Fitting a three-helix minibinder to a greasy patch on a bacterial cupin

An oily protein surface offers few charges or hydrogen bonds to steer a partner into place, so a binder has to recognize it largely by shape. That was the problem posed by this site on a bacterial cupin type-2 domain-containing protein, where helices and a neighboring loop display mostly leucine, isoleucine, valine, phenylalanine and proline. All structures and binding outcomes described here were computed, and none was measured.

The target sequence was: MPFKHQVLTDPIKGDVYEFLETAQDSQGERVSIKMTVKTKGQLVPMHLHMLQDEHFTVLSGQLTVLHEGKSQVLQAGDSIVLAKNQVHNHFNNHDEPVEFIQTVSPALDFDYFIENLINYTIDHQVKGGKFGLIQQLVTSKYIASKSYVAGIPIPVQNFLMNVVGPIAKLFGVKALYAEYCGINK

The starting binder, 65 residues long, was: MSFDFLLKIYYALKNDDKEFIKPIKEFLEQIYKDFGGNGDKKEFLKAKKKAIKEAEKFLKEYRKQ

Here is the predicted structure of the unmutated complex.
């Protein structure tokens, strides 16, 4: 389980995640993570969160947010709410690092997912700091923090999860790995 | 890679590609290759057959739209 003030560093991208408030700390109401992102560019596709809102507050640098067909650059002190089911993305589009607080409400398993993603990536040394496609489909099928990529109908995405997930789990692929909990890397 | 693969599957499905099932079959074999190792091949083949039947059912329903 993640813990308050735990710091995780993605060794490939160099991004730093500090848990300010875990699901346990907030009794399931939210997860707050301070992120430091130095890697430039849009590294993940546009996506939505089905069950959770996100709140971003920029502490330093500049955060680029794509939301509701708009591109916005947030400065230190700026904040934005990205509501559930809204297609969005956020990334660093500048040479200097950006520091911001991301708060996800309700918490669900989001903090456990982030800890697993970073620690699994470190342990398996996956290039680009990403799960493989099979692992991504299994994780997406079984986690509570449901999200979907934009541009592909949700029924098609669920279909692929439902076909791949059970077979991959038959051979020991897990949605989240308990052995990666509490590892500070 | 993962988004590009999802797009490929979606466009094959949308464009009424008769070989939509073939990429699904190949992907399921890749799961066995990557994770099955010394696993029971008979259990994999049973699960694969079930998954292909579900894929054919999904394709039929999707094409009714």
């Amino acid at each position: 389980m993640p813990f308050k003030h735990q710091v995780l560093t993605d060794p490939i991208k160099g991004d730093v995640y500090e848990f300010l408030e875990t699901a346990q700390d907030s009794q399931g109401e939210r997860v707050s993570i301070k992120m430091t992102v130095k890697t430039k560019g849009q590294l993940v596709p546009m996506h939505l969160h089905m069950l959770q809102d996100e709140h971003f507050t920029v502490l330093s640098g500049q955060l680029t947010v794509l939301h509701e067909g708009k591109s916005q650059v947030l400065q230190a002190g700026d904040s934005i709410v990205l509501a559930k089911n809204q297609v969005h993305n956020h990334f660093n589009n500048h040479d200097e690092p950006v520091e911001f607080i991301q708060t996800v409400s309700p918490a669900l398993d989001f903090d456990y997912f982030i800890e697993n993603l970073i620690n699994y990536t470190i342990d398996h040394q996956v290039k680009g700091g990403k799960f493989g496609l099979i692992q991504q489909l299994v994780t997406s099928k079984y986690i509570a923090s449901k999200s979907y990529v934009a541009g592909i109908p949700i029924p098609v995405q669920n279909f692929l999860m439902n076909v791949v997930g059970p077979i991959a789990k038959l051979f020991g692929v897990k949605a989240l790995y308990a052995e990666y909990c509490g590892i500070n890397k | 890679m993962s988004f590009d693969f999802l797009l490929k599957i979606y466009y094959a499905l949308k464009n009424d590609d008769k070989e939509f099932i073939k990429p699904i079959k190949e992907f399921l074999e890749q799961i066995y290759k990557d994770f099955g190792g010394n696993g029971d091949k008979k259990e994999f083949l049973k699960a694969k057959k079930k998954a292909i039947k579900e894929a054919e059912k999904f394709l039929k329903e999707y094409r009714k739209q």

The binder's first helix lay against the target's L133 and its loop around I152. The second helix covered target residues from I134 to F171, and the third ran along the target helix from P155 to F171. Each candidate was made by mutating the parent, meaning the best design up to that point, and was compared with it.

The first candidate combined L28F and Y32I, and it was predicted to be severely damaging. In the parent, these second-helix residues rested on the target's I167 and F171, respectively. The mutant could not be placed on the target with confidence. Extra bulk at 28 or the loss of the ring at 32 could have been responsible, but the pair did not separate them.

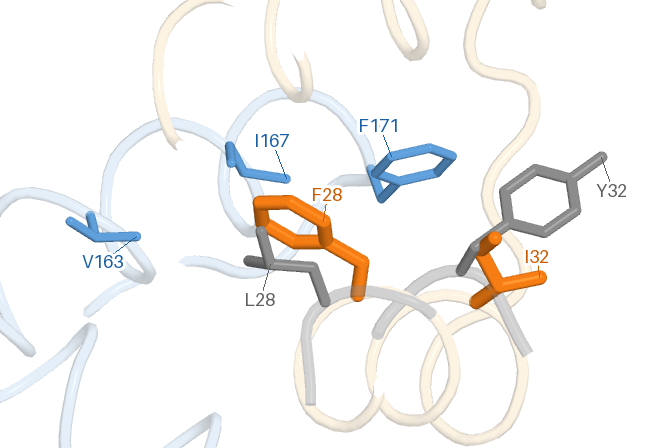
L28F and Y32I near the target's V163, I167 and F171, with old side chains in gray, new ones in orange and target residues in blue. In every panel, a dashed line is a polar contact in that particular model; the description keeps to bonds found in a majority of the models.

F3L with K8E, both in the first helix, was predicted to be tolerated, ranking about level with the parent. The binder's F3 had lain against the target's P45, V149 and I152, whereas leucine only grazed the latter two. Position 8 made no lasting contact with either charge, and the binder's L28 picked up the target's V163. The ring at 3 seemed dispensable in this setting, but with no gain the parent stayed.

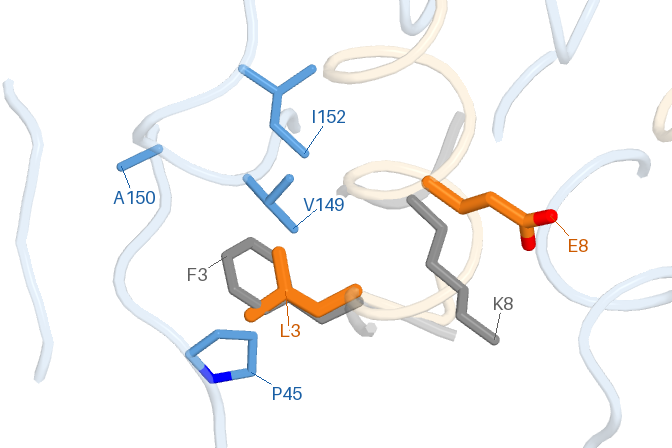
F3L and K8E, shown with the target's P45, V149, A150 and I152.

A51W ranked far lower. The alanine, in the third helix, had just brushed the target's V163 and I167, and with tryptophan no reliable binding arrangement emerged. A light contact need not mean spare room: the helices probably passed too close here to admit an indole.

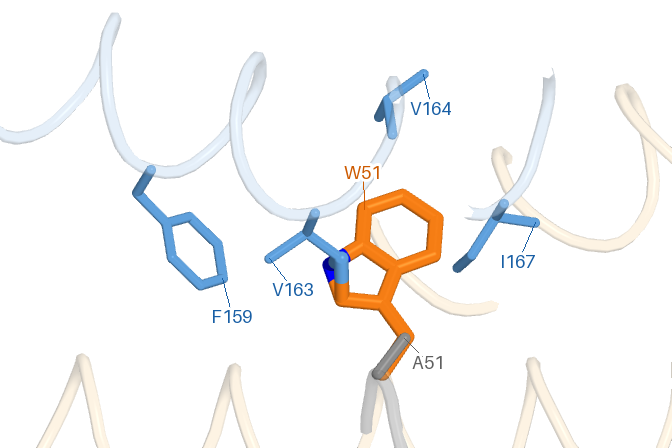
A51W beside the target's F159, V163, V164 and I167.

Next came Y10V and F58I, which together were predicted to diminish binding sharply. The binder's Y10 had covered the target's I152 and P153, while its F58 met P155, V156 and F159. The model found no convincing complex for the mutant. Aromatic faces sit well against proline rings, and shorter, branched side chains may have failed to replace them, though either mutation could have caused the drop.

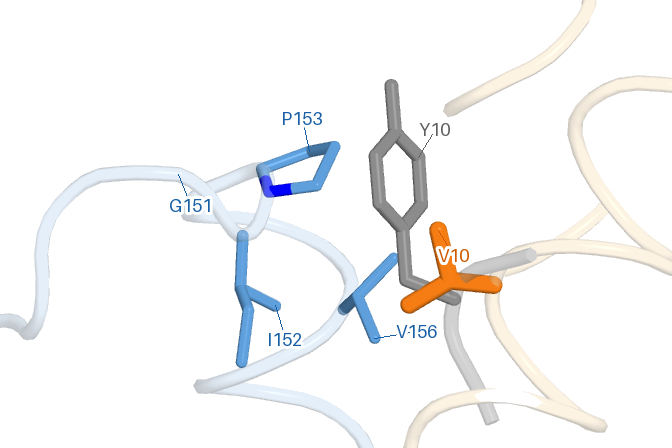
Y10V with the target's G151, I152, P153 and V156.

F27H underperformed in silico. From the second helix, the phenylalanine had reached into a cluster formed by the target's L133, I134, L137 and V164, and the histidine variant had no dependable placement. Histidine keeps a ring but adds polar nitrogens, which would likely be costly to bury among hydrocarbons.

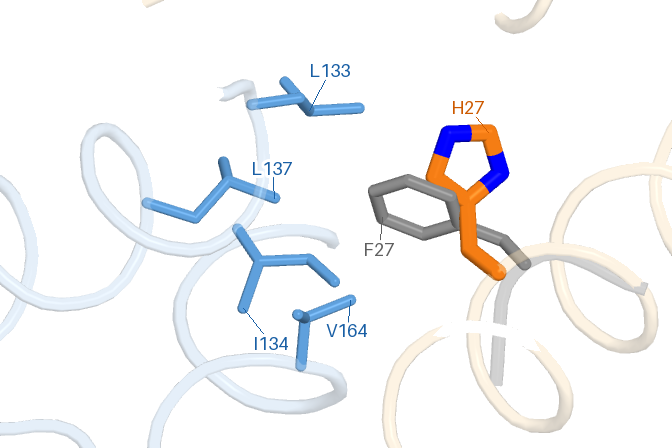
F27H among the target's L133, I134, L137 and V164.

Pairing F20W with D34F, both in the second helix, gave a candidate that ranked far below the parent. The binder's F20 had leaned on the target's F159, and D34 had skimmed I134. The mutant's position on the target was uncertain, leaving it unclear which enlarged side chain was at fault. Adding oily surface was evidently not enough in itself.

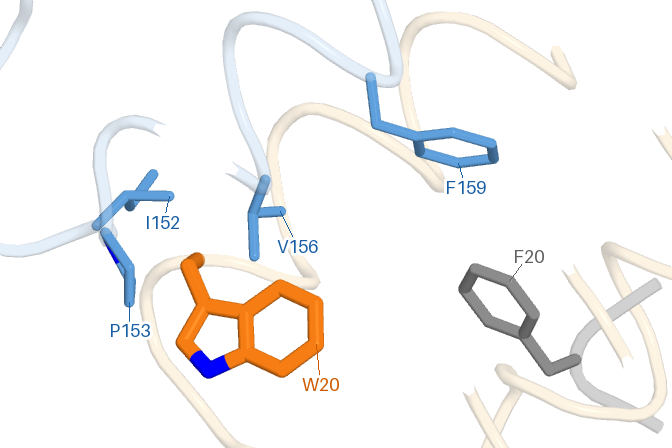
F20W near the target's I152, P153, V156 and F159, with the variant laid onto the earlier design's pose.

Y32W was predicted to be advantageous, and it became the new parent. Tryptophan lay against the target's F171, just as tyrosine had. With the partner unchanged, the gain may have come from the broader indole covering that phenyl ring more fully.

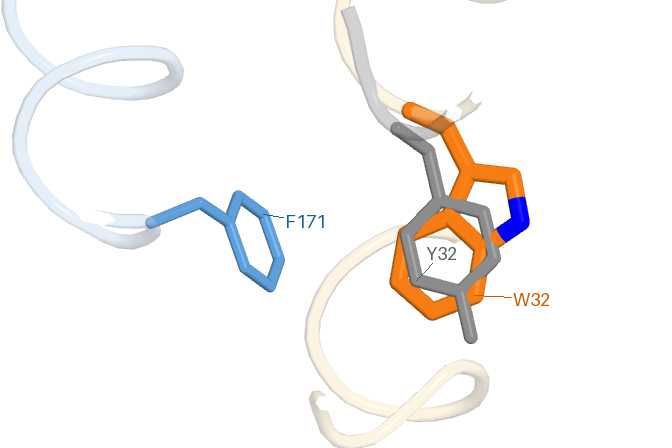
Y32W next to the target's F171.

F35A and E43L, added to that parent, were predicted to boost binding, and both were carried forward. At the end of the second helix, F35 had contacted the target's I134 and V173, while alanine only brushed F171. In the third helix, leucine at 43 settled against the target's L170, which glutamate had hardly reached. The binder's I24 also gained the target's F159, its L28 gained I167, and its I31 traded V164 for F171. Leucine is the more natural neighbor for L170, and removing a ring may have let the helix reseat, but neither mutation was tested alone.

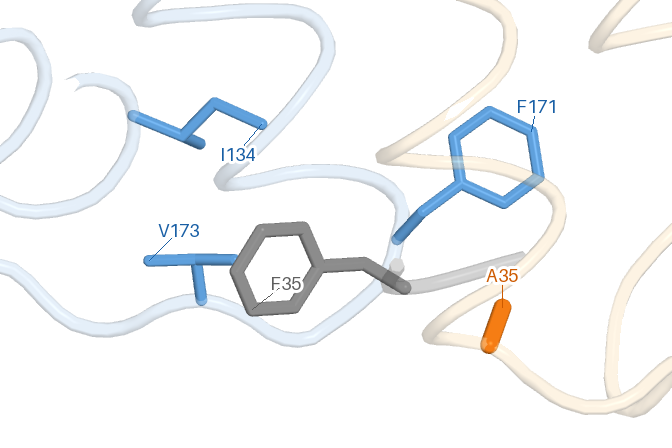
F35A with the target's I134, F171 and V173.

The candidate carrying F27L and Y62W outperformed its parent in silico and replaced it. Leucine at 27 kept only the target's L133 from the cluster that phenylalanine had touched. Near the end of the third helix, tryptophan lay firmly on the target's P153 and V156, where tyrosine had by then made only glancing contact, and the binder's I24 added the target's L160. The credit could not be divided. Still, set beside the histidine result, this suggested that position 27 needed a nonpolar side chain more than it needed a ring.

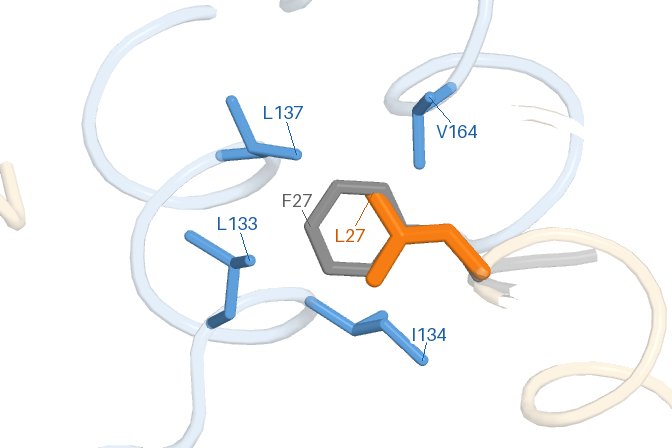
F27L among the target's L133, I134, L137 and V164.

I24M with A51G left the ranking essentially unchanged, and the parent was retained. Methionine in the second helix met the target's F159 and L160 as isoleucine had, and glycine, like alanine, stayed at the fringe of V163 and I167. The binder's L27 gained the target's L137 and V164, while its L28 lost I167 and its L43 lost L170. Those shifts may have roughly canceled.

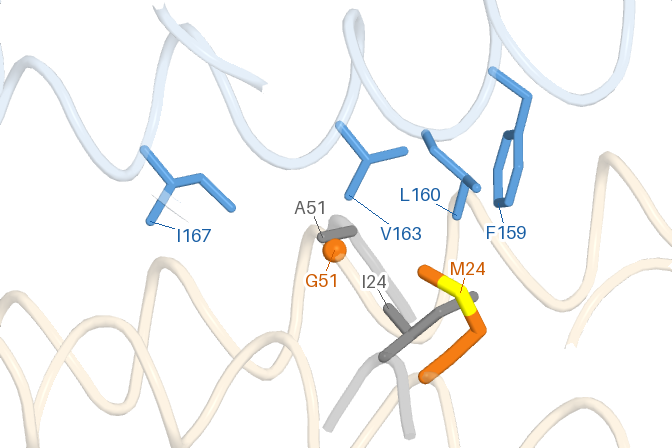
I24M and A51G with the target's F159, L160, V163 and I167.

Combining I24M with I31A was predicted to be highly damaging. Methionine again kept its two partners. The binder's I31, however, had spanned the target's I134, I167, A168 and F171, and alanine reached only I134. The binder's L6 and L28 also lost contacts, and new ones from its L27 and D34 apparently did not compensate.

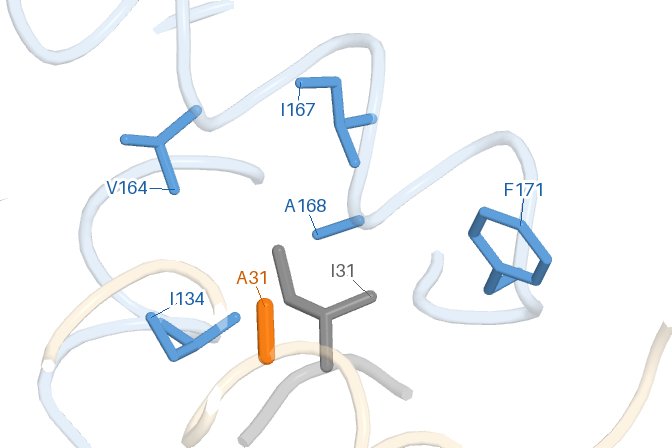
I31A with the target's I134, V164, I167, A168 and F171.

On its own, I24M ranked lower than the parent. Position 24 still touched the target's F159 and L160, and the binder's L27 gained V164, but its L6 came away from V149 and Q157 and its L28 from I167. Flexible methionine may have altered how the helices sat. The contacts did not explain why it was tolerated alongside A51G.

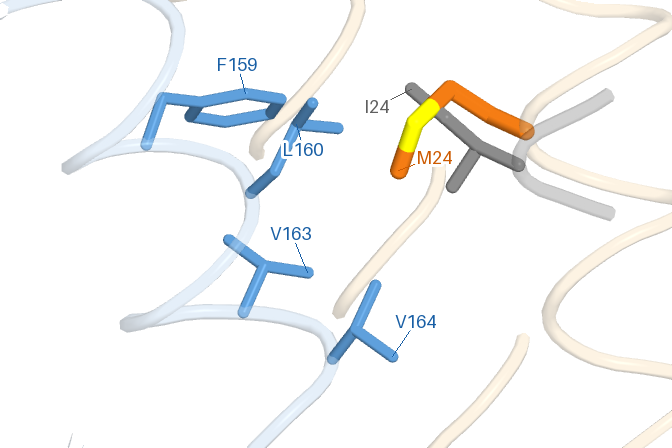
I24M near the target's F159, L160, V163 and V164.

I31A alone underperformed by a wide margin. Again alanine held only the target's I134, even as the binder's L27 and L28 both picked up V164. This mutation was therefore enough for a large predicted loss without I24M, probably because it left a hollow where isoleucine had bridged two target helices.

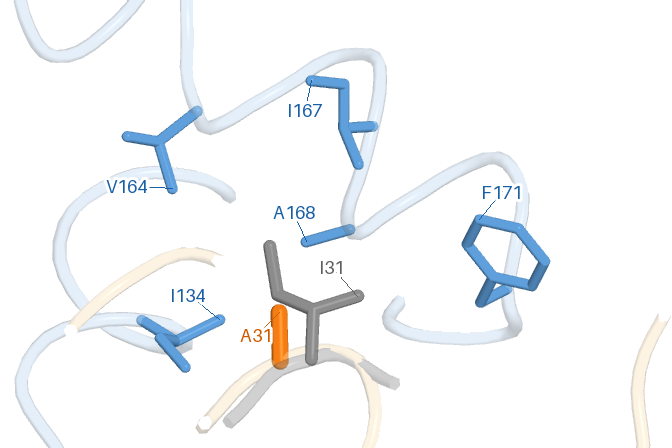
I31A facing the target's I134, V164, I167, A168 and F171.

M1S with E54A was predicted to make little difference and was not kept. At the binder's N-terminus, methionine had rested on the target's L137 and M161, while serine merely grazed G129. Third-helix position 54 stayed on the margin of the target's F159 and V163. The binder's S2 swapped a backbone hydrogen bond to the target's Q136 for another bond to the same residue, its L43 gained F171, and its L6 lost V149 and Q157. The terminal methionine thus appeared replaceable, at least in this pair.

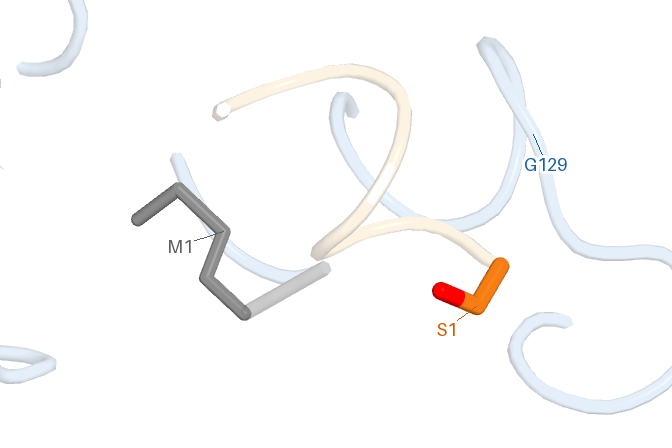
M1S near the target's G129, with the old binder laid onto the new pose.

F20Y was predicted to diminish binding, so the parent stood. Phenylalanine had sat against the target's F159, but tyrosine kept no consistent contact, although the binder's F44 gained the target's I167. The added hydroxyl may have been hard to accommodate in these oily surroundings.

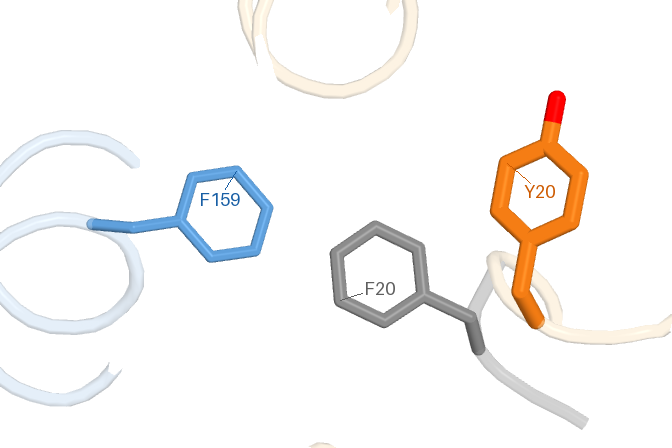
F20Y beside the target's F159.

The best design overall carried F27L, Y32W, F35A, E43L and Y62W. It ranked far higher than the starting binder, and its interface was predicted with confidence.

Its sequence was: MSFDFLLKIYYALKNDDKEFIKPIKELLEQIWKDAGGNGDKKLFLKAKKKAIKEAEKFLKEWRKQ

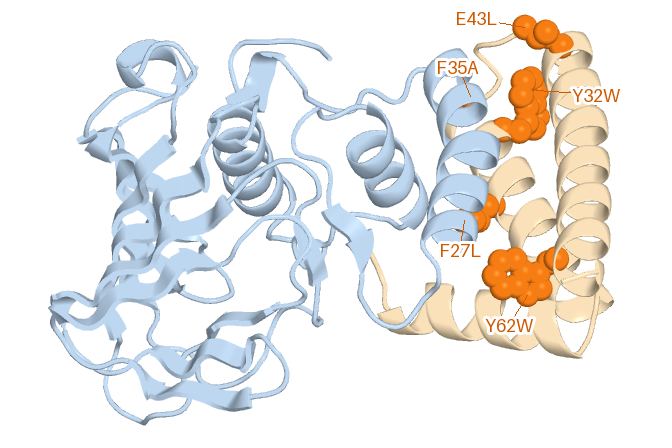
The final complex, with the target in pale blue, the binder in pale orange and the side chains that differ from the start as orange spheres.

For this target, the predictions favored nonpolar side chains sized to their positions. The clearest preferences on the binder were isoleucine at 31, bridging the target's I134 and the region from I167 to F171, tryptophan at 32 against the target's F171, and phenylalanine at 20 against its F159. Binder position 27 suited leucine or phenylalanine, 24 did better with isoleucine than with methionine alone, and 51 suited a small residue. With less certainty, because they were changed only in pairs, the predictions supported aromatics at binder positions 10, 58 and 62 around the target's P153 to F159, leucine at 28 and 43, and alanine at 35. They argued against polar groups at 20 or 27, a bulky ring at 51, and shrinking the side chain at 31.